Side-chain changes in a minibinder against a STAS domain

The chemical problem at this site was to cover greasy side chains while satisfying the polar groups among them. The target, a STAS domain-containing protein from Rhodospirillales, presented a largely helical surface where phenylalanine, methionine, leucine and valine lay beside serines and charged residues.

Target sequence: MPLNHTLSRNGNVLTIKLSGDFSFSENMAFRTVVDAVVSSGASSVEVDLTGIGSLDSAALSMLILLRERLAKAGGTLTLVKPPPQVDRILEVVDFGKLFTIVR

Starting binder, 92 residues: ENLYFTFFLYLEDDGKVYALGFEFSVDKDDEEEIDEFREIVRDQLKLMKHMFKNRGVTKEMKESAEEMWKFFSEEFGEDEDVDEFLEFLRSL

Predicted complex (target, then binder):
Amino acid sequence: MPLNHTLSRNGNVLTIKLSGDFSFSENMAFRTVVDAVVSSGASSVEVDLTGIGSLDSAALSMLILLRERLAKAGGTLTLVKPPPQVDRILEVVDFGKLFTIVR
Amino acid sequence: ENLYFTFFLYLEDDGKVYALGFEFSVDKDDEEEIDEFREIVRDQLKLMKHMFKNRGVTKEMKESAEEMWKFFSEEFGEDEDVDEFLEFLRSL
């Protein structure tokens, strides 16, 4: 499944809702999303993982990139609602040390 | 001329193995592709550093990483982020 995203904003919270498979083939397109989100000025960003079927290491590194870009702009990043398969990957890579993860 | 890179990442959790790696090619004669590749490498180095710091690293994994990043330096020249990662590996 190709990766799809939607952006929604409620006050200072910007939500990036993702669906499909988040893999290296989506890397360049997601960098464009990162740029748009950082430029938006949102102080609180959420990545909704409900619709994600799989991640690879390129996807994991993109989440780190988004976190770092937001931190430089004074914003924060939260990962929300990872499906069980994705959540296990996040636990194995110890992303709880880098991200707030809301289940 | 295209160079091909494979980034390997195998994770084990409760007897299950997740293969999370990917392949990438870069045209050494295309400056835009080289710039993109450097960004991808930088992002992967951050993930690898996080993983090695928190999950440990075997001697084989350390040697493979050192060999790959030395090859990167030979093909693309010295890079501060690569050098920092190699120093981190030596500290493990």

All structures and outcomes here reflect a model's predictions, not laboratory measurements. Each step altered the binder and was compared with the best design so far, initially the starting one.

Step 1. Changing D to V at position 13 (strand 2) and Q to H at position 44 (helix 1) was predicted to impair binding. V13 kept the contact with target V92. Q44 had hydrogen-bonded to target S61 and to S57, including its backbone; H44 bonded only to S57 and touched A58. The stiffer ring perhaps fitted these serines less well.

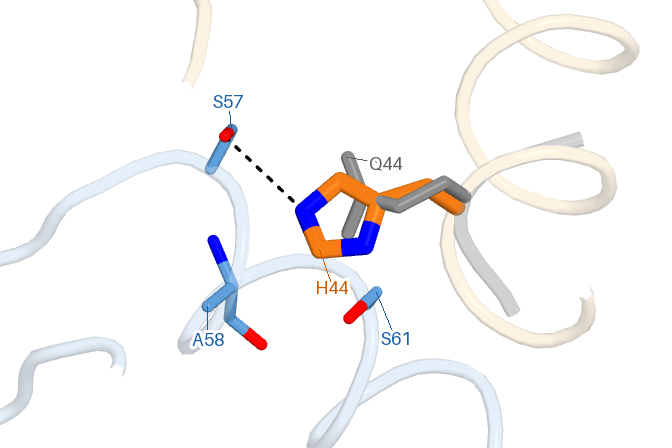
Q to H at position 44 near target S57, A58 and S61, with the old side chain gray, the new one orange and target residues blue. Here and below, any dashes link polar atoms that lie close in one sampled model; the text goes by what most predictions agree on, which may be fewer bonds.

Step 2. With L to S at loop position 20 and F to W at position 24 (strand 4), the design was far less likely to bind, by the model. L20 had touched target I89 and made backbone hydrogen bonds to S57, while binder F24 had met target F24. The variant could not be placed reliably, leaving the cause unclear.

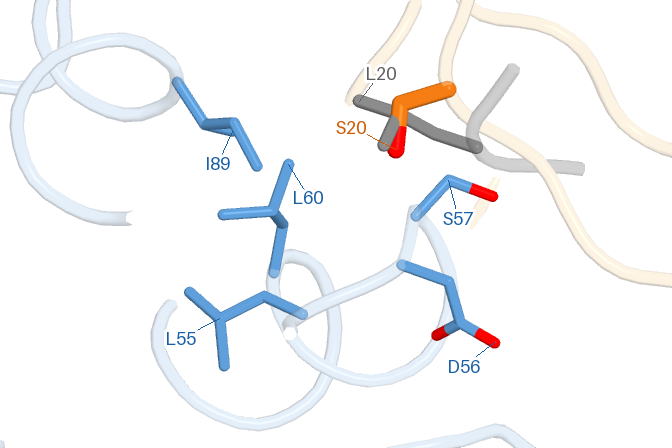
L to S at position 20, with target D56, S57 and I89.

Step 3. D to E at loop position 14, together with F to M at position 24, outperformed the starting design in silico. D14 had lacked a steady partner, whereas the longer E14 reached target R88 in a salt bridge. Flexible M24 preserved the nonpolar contact with target F24. Both changes were carried forward.

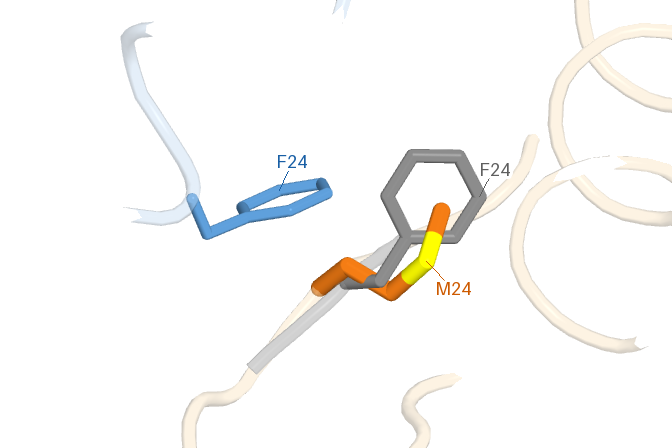
F to M at position 24, beside target F24.

Step 4. D to F at position 13 and I to F at position 40 (helix 1) were together expected to hurt. F13 gave up a salt bridge with target R88 and lay against E91 and V92. F40 still met target F24 but traded M28 for A58, and binder L20 lost its backbone pairing with target S57, possibly through crowding.

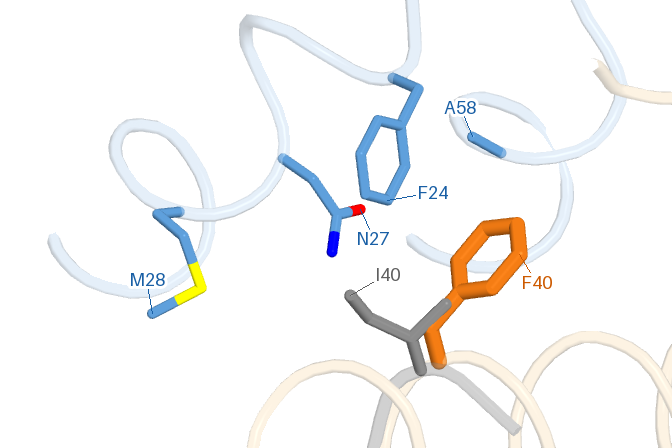
I to F at position 40, with target F24, M28 and A58.

Step 5. Binding was predicted to improve with E to F at position 36 (helix 1) and W to Y at position 69 (helix 2). E36 had touched only target M28, while F36 spread across F24, N27 and M28. An aromatic ring plausibly suited this greasy patch better than a carboxylate, although position 69, without steady target contact, may have contributed indirectly. Both changes were kept.

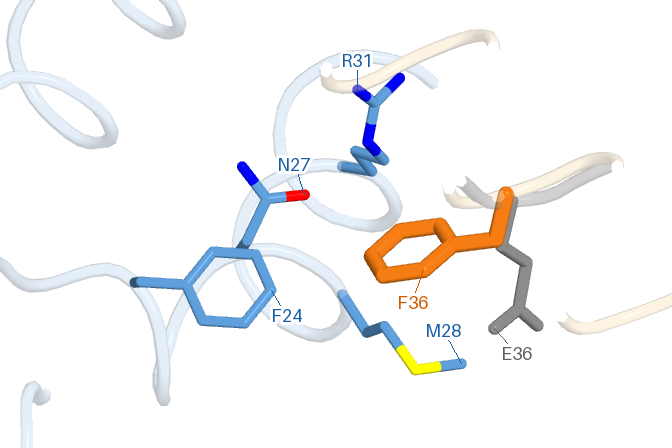
E to F at position 36, with target F24, N27 and M28.

Step 6. The pair D to F at position 13 and M to A at position 68 (helix 2) underperformed in silico. F13 extended the contact from target V92 to R88 and E91, but binder E14 came near the like-charged target E91. Position 68 had no steady target contact in either form; shortening it may have loosened the binder's own fold.

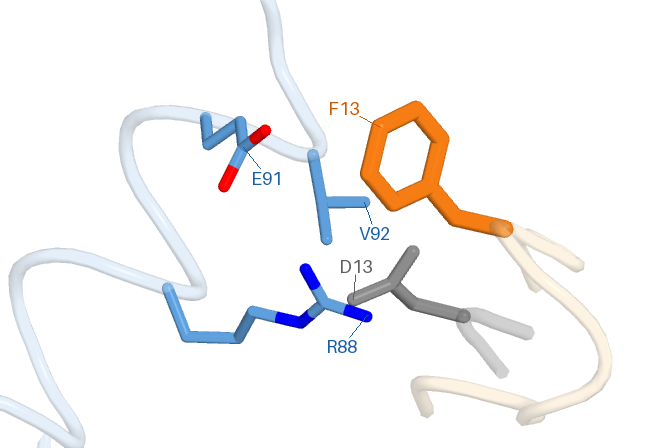
D to F at position 13, with target R88, E91 and V92.

Step 7. E to V at position 23 (strand 4) and Q to F at position 44 were predicted to impair binding severely. E23 had only grazed target F24, whereas Q44 had hydrogen-bonded to target S57 and S61. No dependable placement emerged, but a phenyl ring cannot supply those bonds, a plausible liability in line with step 1.

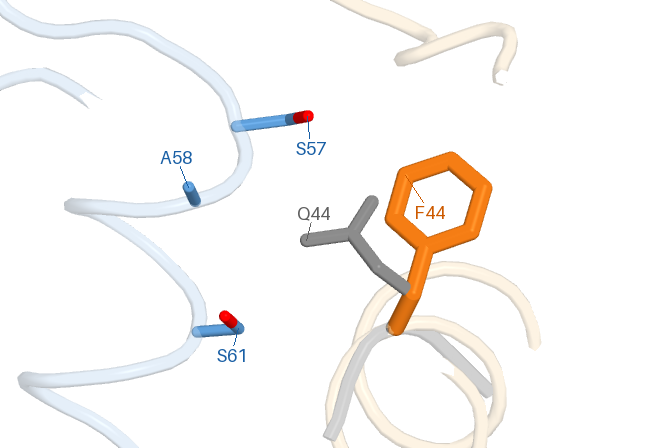
Q to F at position 44 near target S57 and S61, with the variant laid onto the earlier design's pose.

Step 8. Combining D to F at position 13 with G to P at loop position 21 made the design much less likely to bind, by the model. F13 again met target R88, E91 and V92. G21 had only brushed target D56 and S57; P21 took up a backbone hydrogen bond with S57 while binder L20 lost its bonds there. Proline's rigidity probably reshaped the loop.

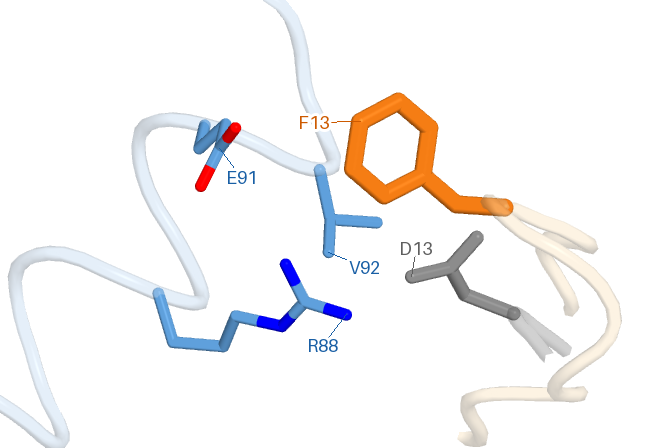
D to F at position 13 near target R88, E91 and V92, with the old binder laid onto the new pose.

Step 9. G to P at position 21, with K to E at position 53 (helix 1), underperformed badly in silico. P21 again replaced L20 as the backbone partner of target S57, and binder F22 left target F24. Position 53 had no steady target contact before or after, so suspicion fell on the proline shared with step 8.

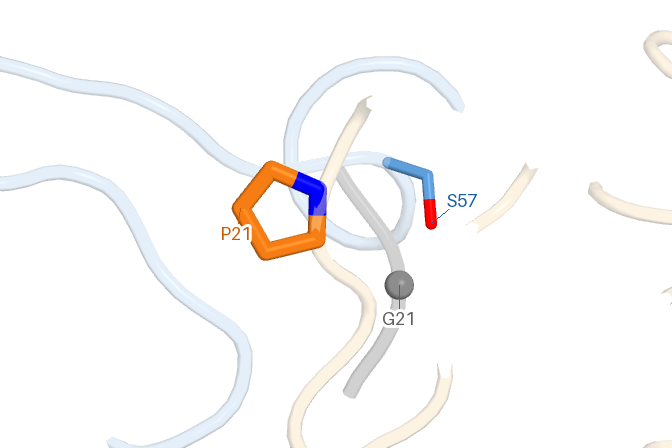
G to P at position 21, beside target S57.

Step 10. L to T at position 3 (strand 1) and D to S at position 43 (helix 1) were expected to hurt greatly. Position 3 stayed off the interface. D43 had formed a salt bridge with target R31 and touched M62; the small, neutral S43 instead met S61, I64 and L65. Binder F36 left target F24, suggesting that the helix had shifted.

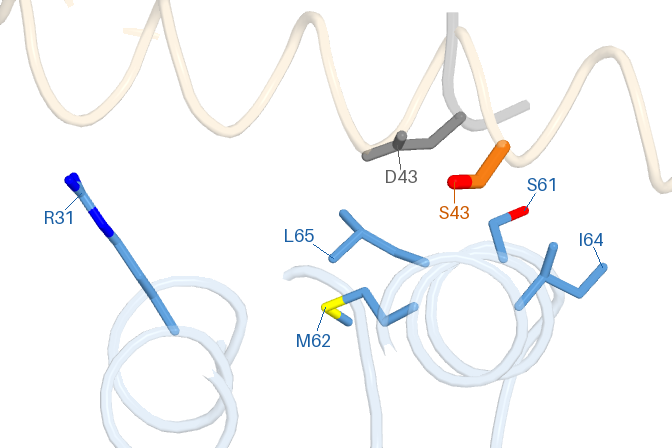
D to S at position 43, with target R31, S61, M62, I64 and L65.

Step 11. A large loss in predicted binding followed Y to D at position 18 (strand 3) and N to S at position 54 (helix 1). Y18 had rested against target R88 and hydrogen-bonded to it; D18, though complementary in charge, found no steady partner, perhaps being too short. S54 exchanged contact with target K97 for a hydrogen bond to D94.

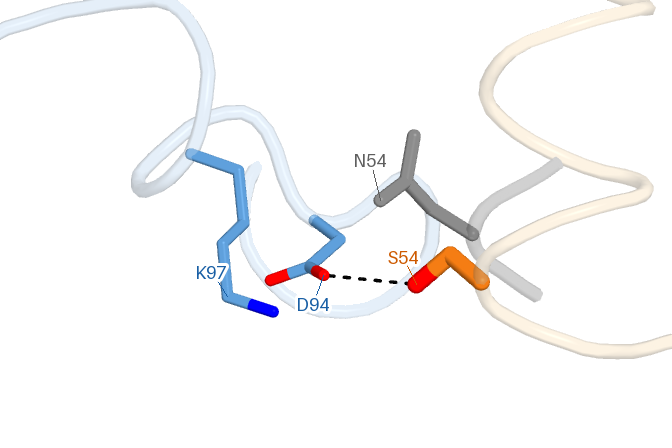
N to S at position 54, with target D94 and K97.

Step 12. I to D at position 40 and K to H at position 46, both in helix 1, left the design far less likely to bind, by the model. D40 set a charge against the ring of target F24, where isoleucine had offered a nonpolar match. H46 touched target I64 and L65 but lost lysine's salt bridge with E68. Either could have been costly.

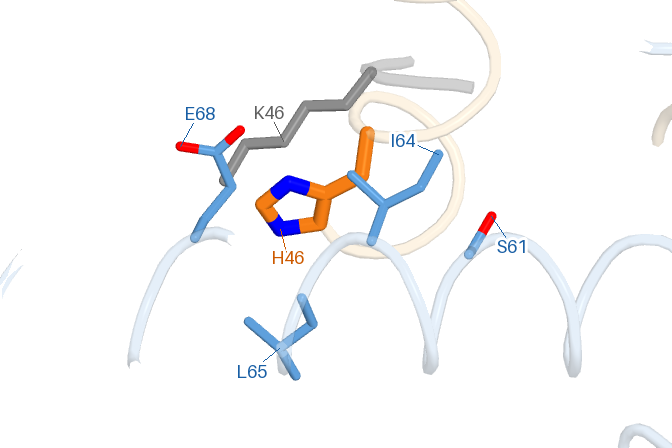
K to H at position 46, with target I64, L65 and E68.

Step 13. L to A at position 20 and D to S at position 43 were predicted to impair binding sharply. A20 retained the backbone bonds to target S57 but no longer reached D56 or I89. S43 again abandoned target R31, and binder F36 lost target F24 and M28. Reduced nonpolar burial may have mattered.

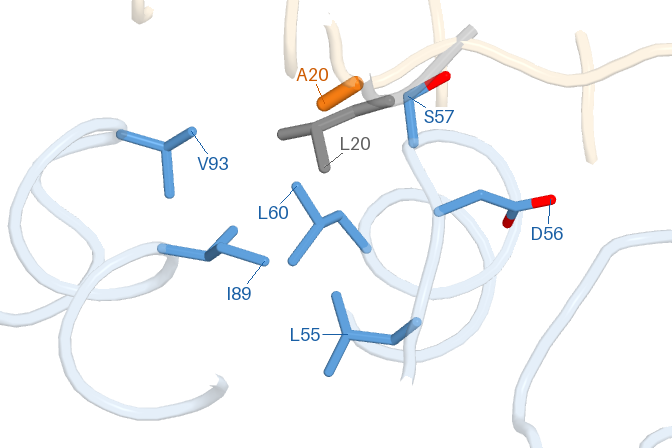
L to A at position 20, with target D56, S57 and I89.

Step 14. The variant with I to Y at position 40 and R to Y at position 55 (helix 1) fell far behind in silico. I40 had touched target F24, and R55 had hydrogen-bonded to the backbone of target V92. The model found no convincing arrangement, so crowding by the rings remained conjecture.

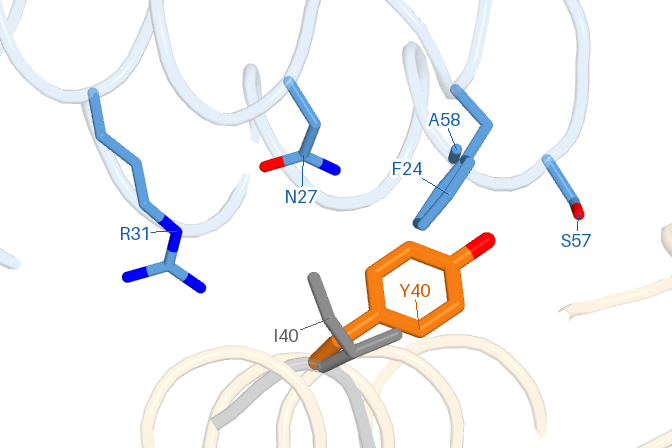
I to Y at position 40, with target F24, N27 and A58.

Step 15. F to V at position 22 (strand 4) and D to A at position 43 left predicted binding about unchanged and were not adopted. V22 kept target F24 and A58 and added D56, while A43 touched only target S61. Position 43's salt bridge to target R31 and L20's backbone bonds to target S57 both vanished. Unless new contacts compensated, neither was indispensable, so their loss alone could not explain earlier setbacks.

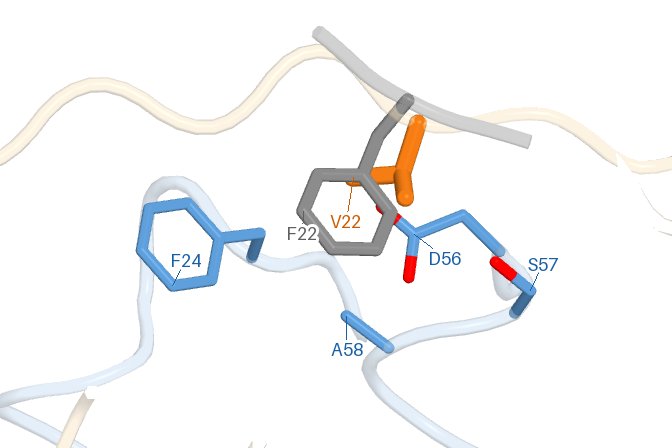
F to V at position 22, with target F24, D56 and A58.

Step 16. L to Y at position 20, alongside F to L at position 36, was expected to hurt substantially. Y20 kept target I89 and the backbone pairing with S57 but lost D56. L36 reached only target M28, relinquishing F24 and N27, consistent with a need for a broad ring there. Binder Y18 also lost its hydrogen bond to target R88.

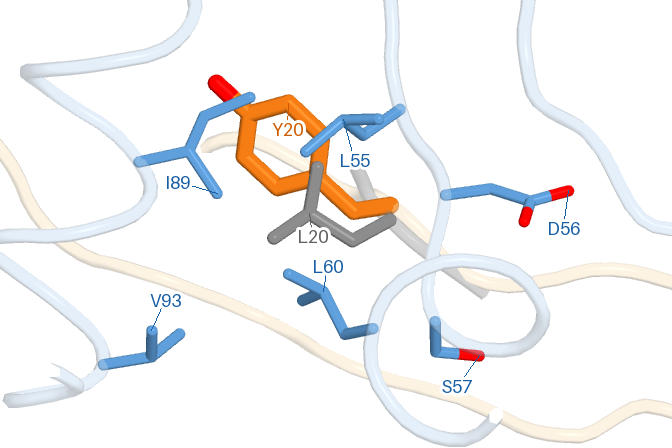
L to Y at position 20, with target D56, S57 and I89.

Step 17. D to F at position 13 and M to I at position 51 (helix 1) made the design more likely to bind, by the model, and were retained. F13 covered target R88, E91 and V92, I51 kept methionine's contact with V93, and binder R55 gained a salt bridge to target D94. Step 6 had shown nearly the same contacts, so these did not explain the opposite outcome. Branched isoleucine may have fitted better, or keeping M68 may have mattered.

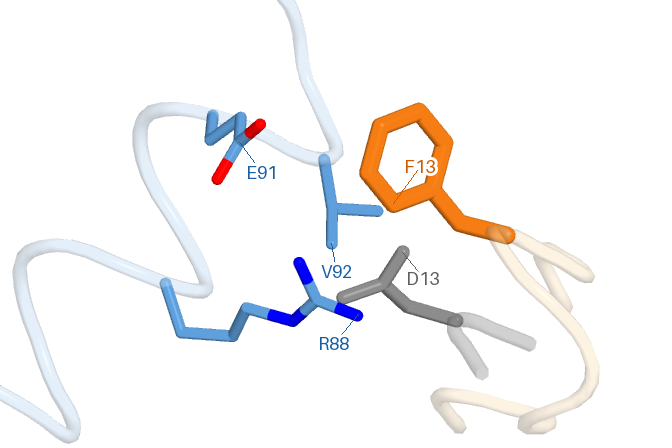
D to F at position 13, with target R88, E91 and V92.

The design from step 17 was the best overall, combining F13, E14, M24, F36, I51 and Y69. It far outperformed the start in silico, with a confidently modelled interface.

Final binder: ENLYFTFFLYLEFEGKVYALGFEMSVDKDDEEEIDFFREIVRDQLKLMKHIFKNRGVTKEMKESAEEMYKFFSEEFGEDEDVDEFLEFLRSL

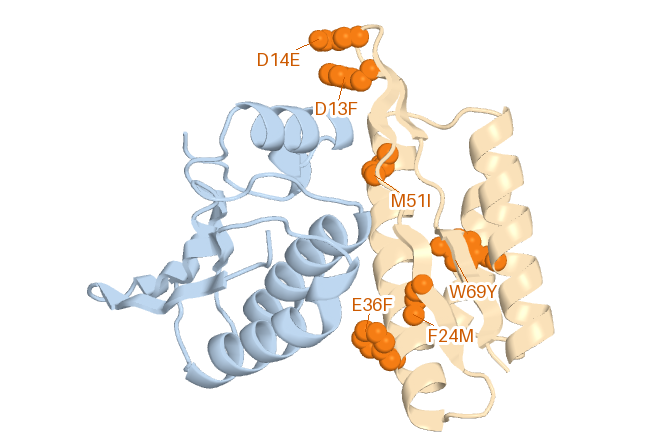
The final complex, with the target pale blue, the binder pale orange and side chains differing from the start as orange spheres.

Because changes came in pairs, preferences at single positions remained inferences. The predictions favored nonpolar cover for target F24 and its surroundings, from an aromatic at binder position 36, isoleucine at 40 and methionine at 24. Around target S57, they favored leucine at 20, flexible glycine at 21 and a hydrogen-bonding glutamine at 44. Target R88 was matched by binder E14 and Y18, target E68 by K46, and target V92 and V93 by F13 and I51, although F13 prevailed only alongside I51. Binder L47 and H50, never varied, covered the region of target F95, with R55 pairing with target D94. The predictions disfavored designs with proline at 21, serine at 43, rings at 44, a ring or an acid at 40, aspartate at 18, or smaller or bulkier replacements for leucine at 20.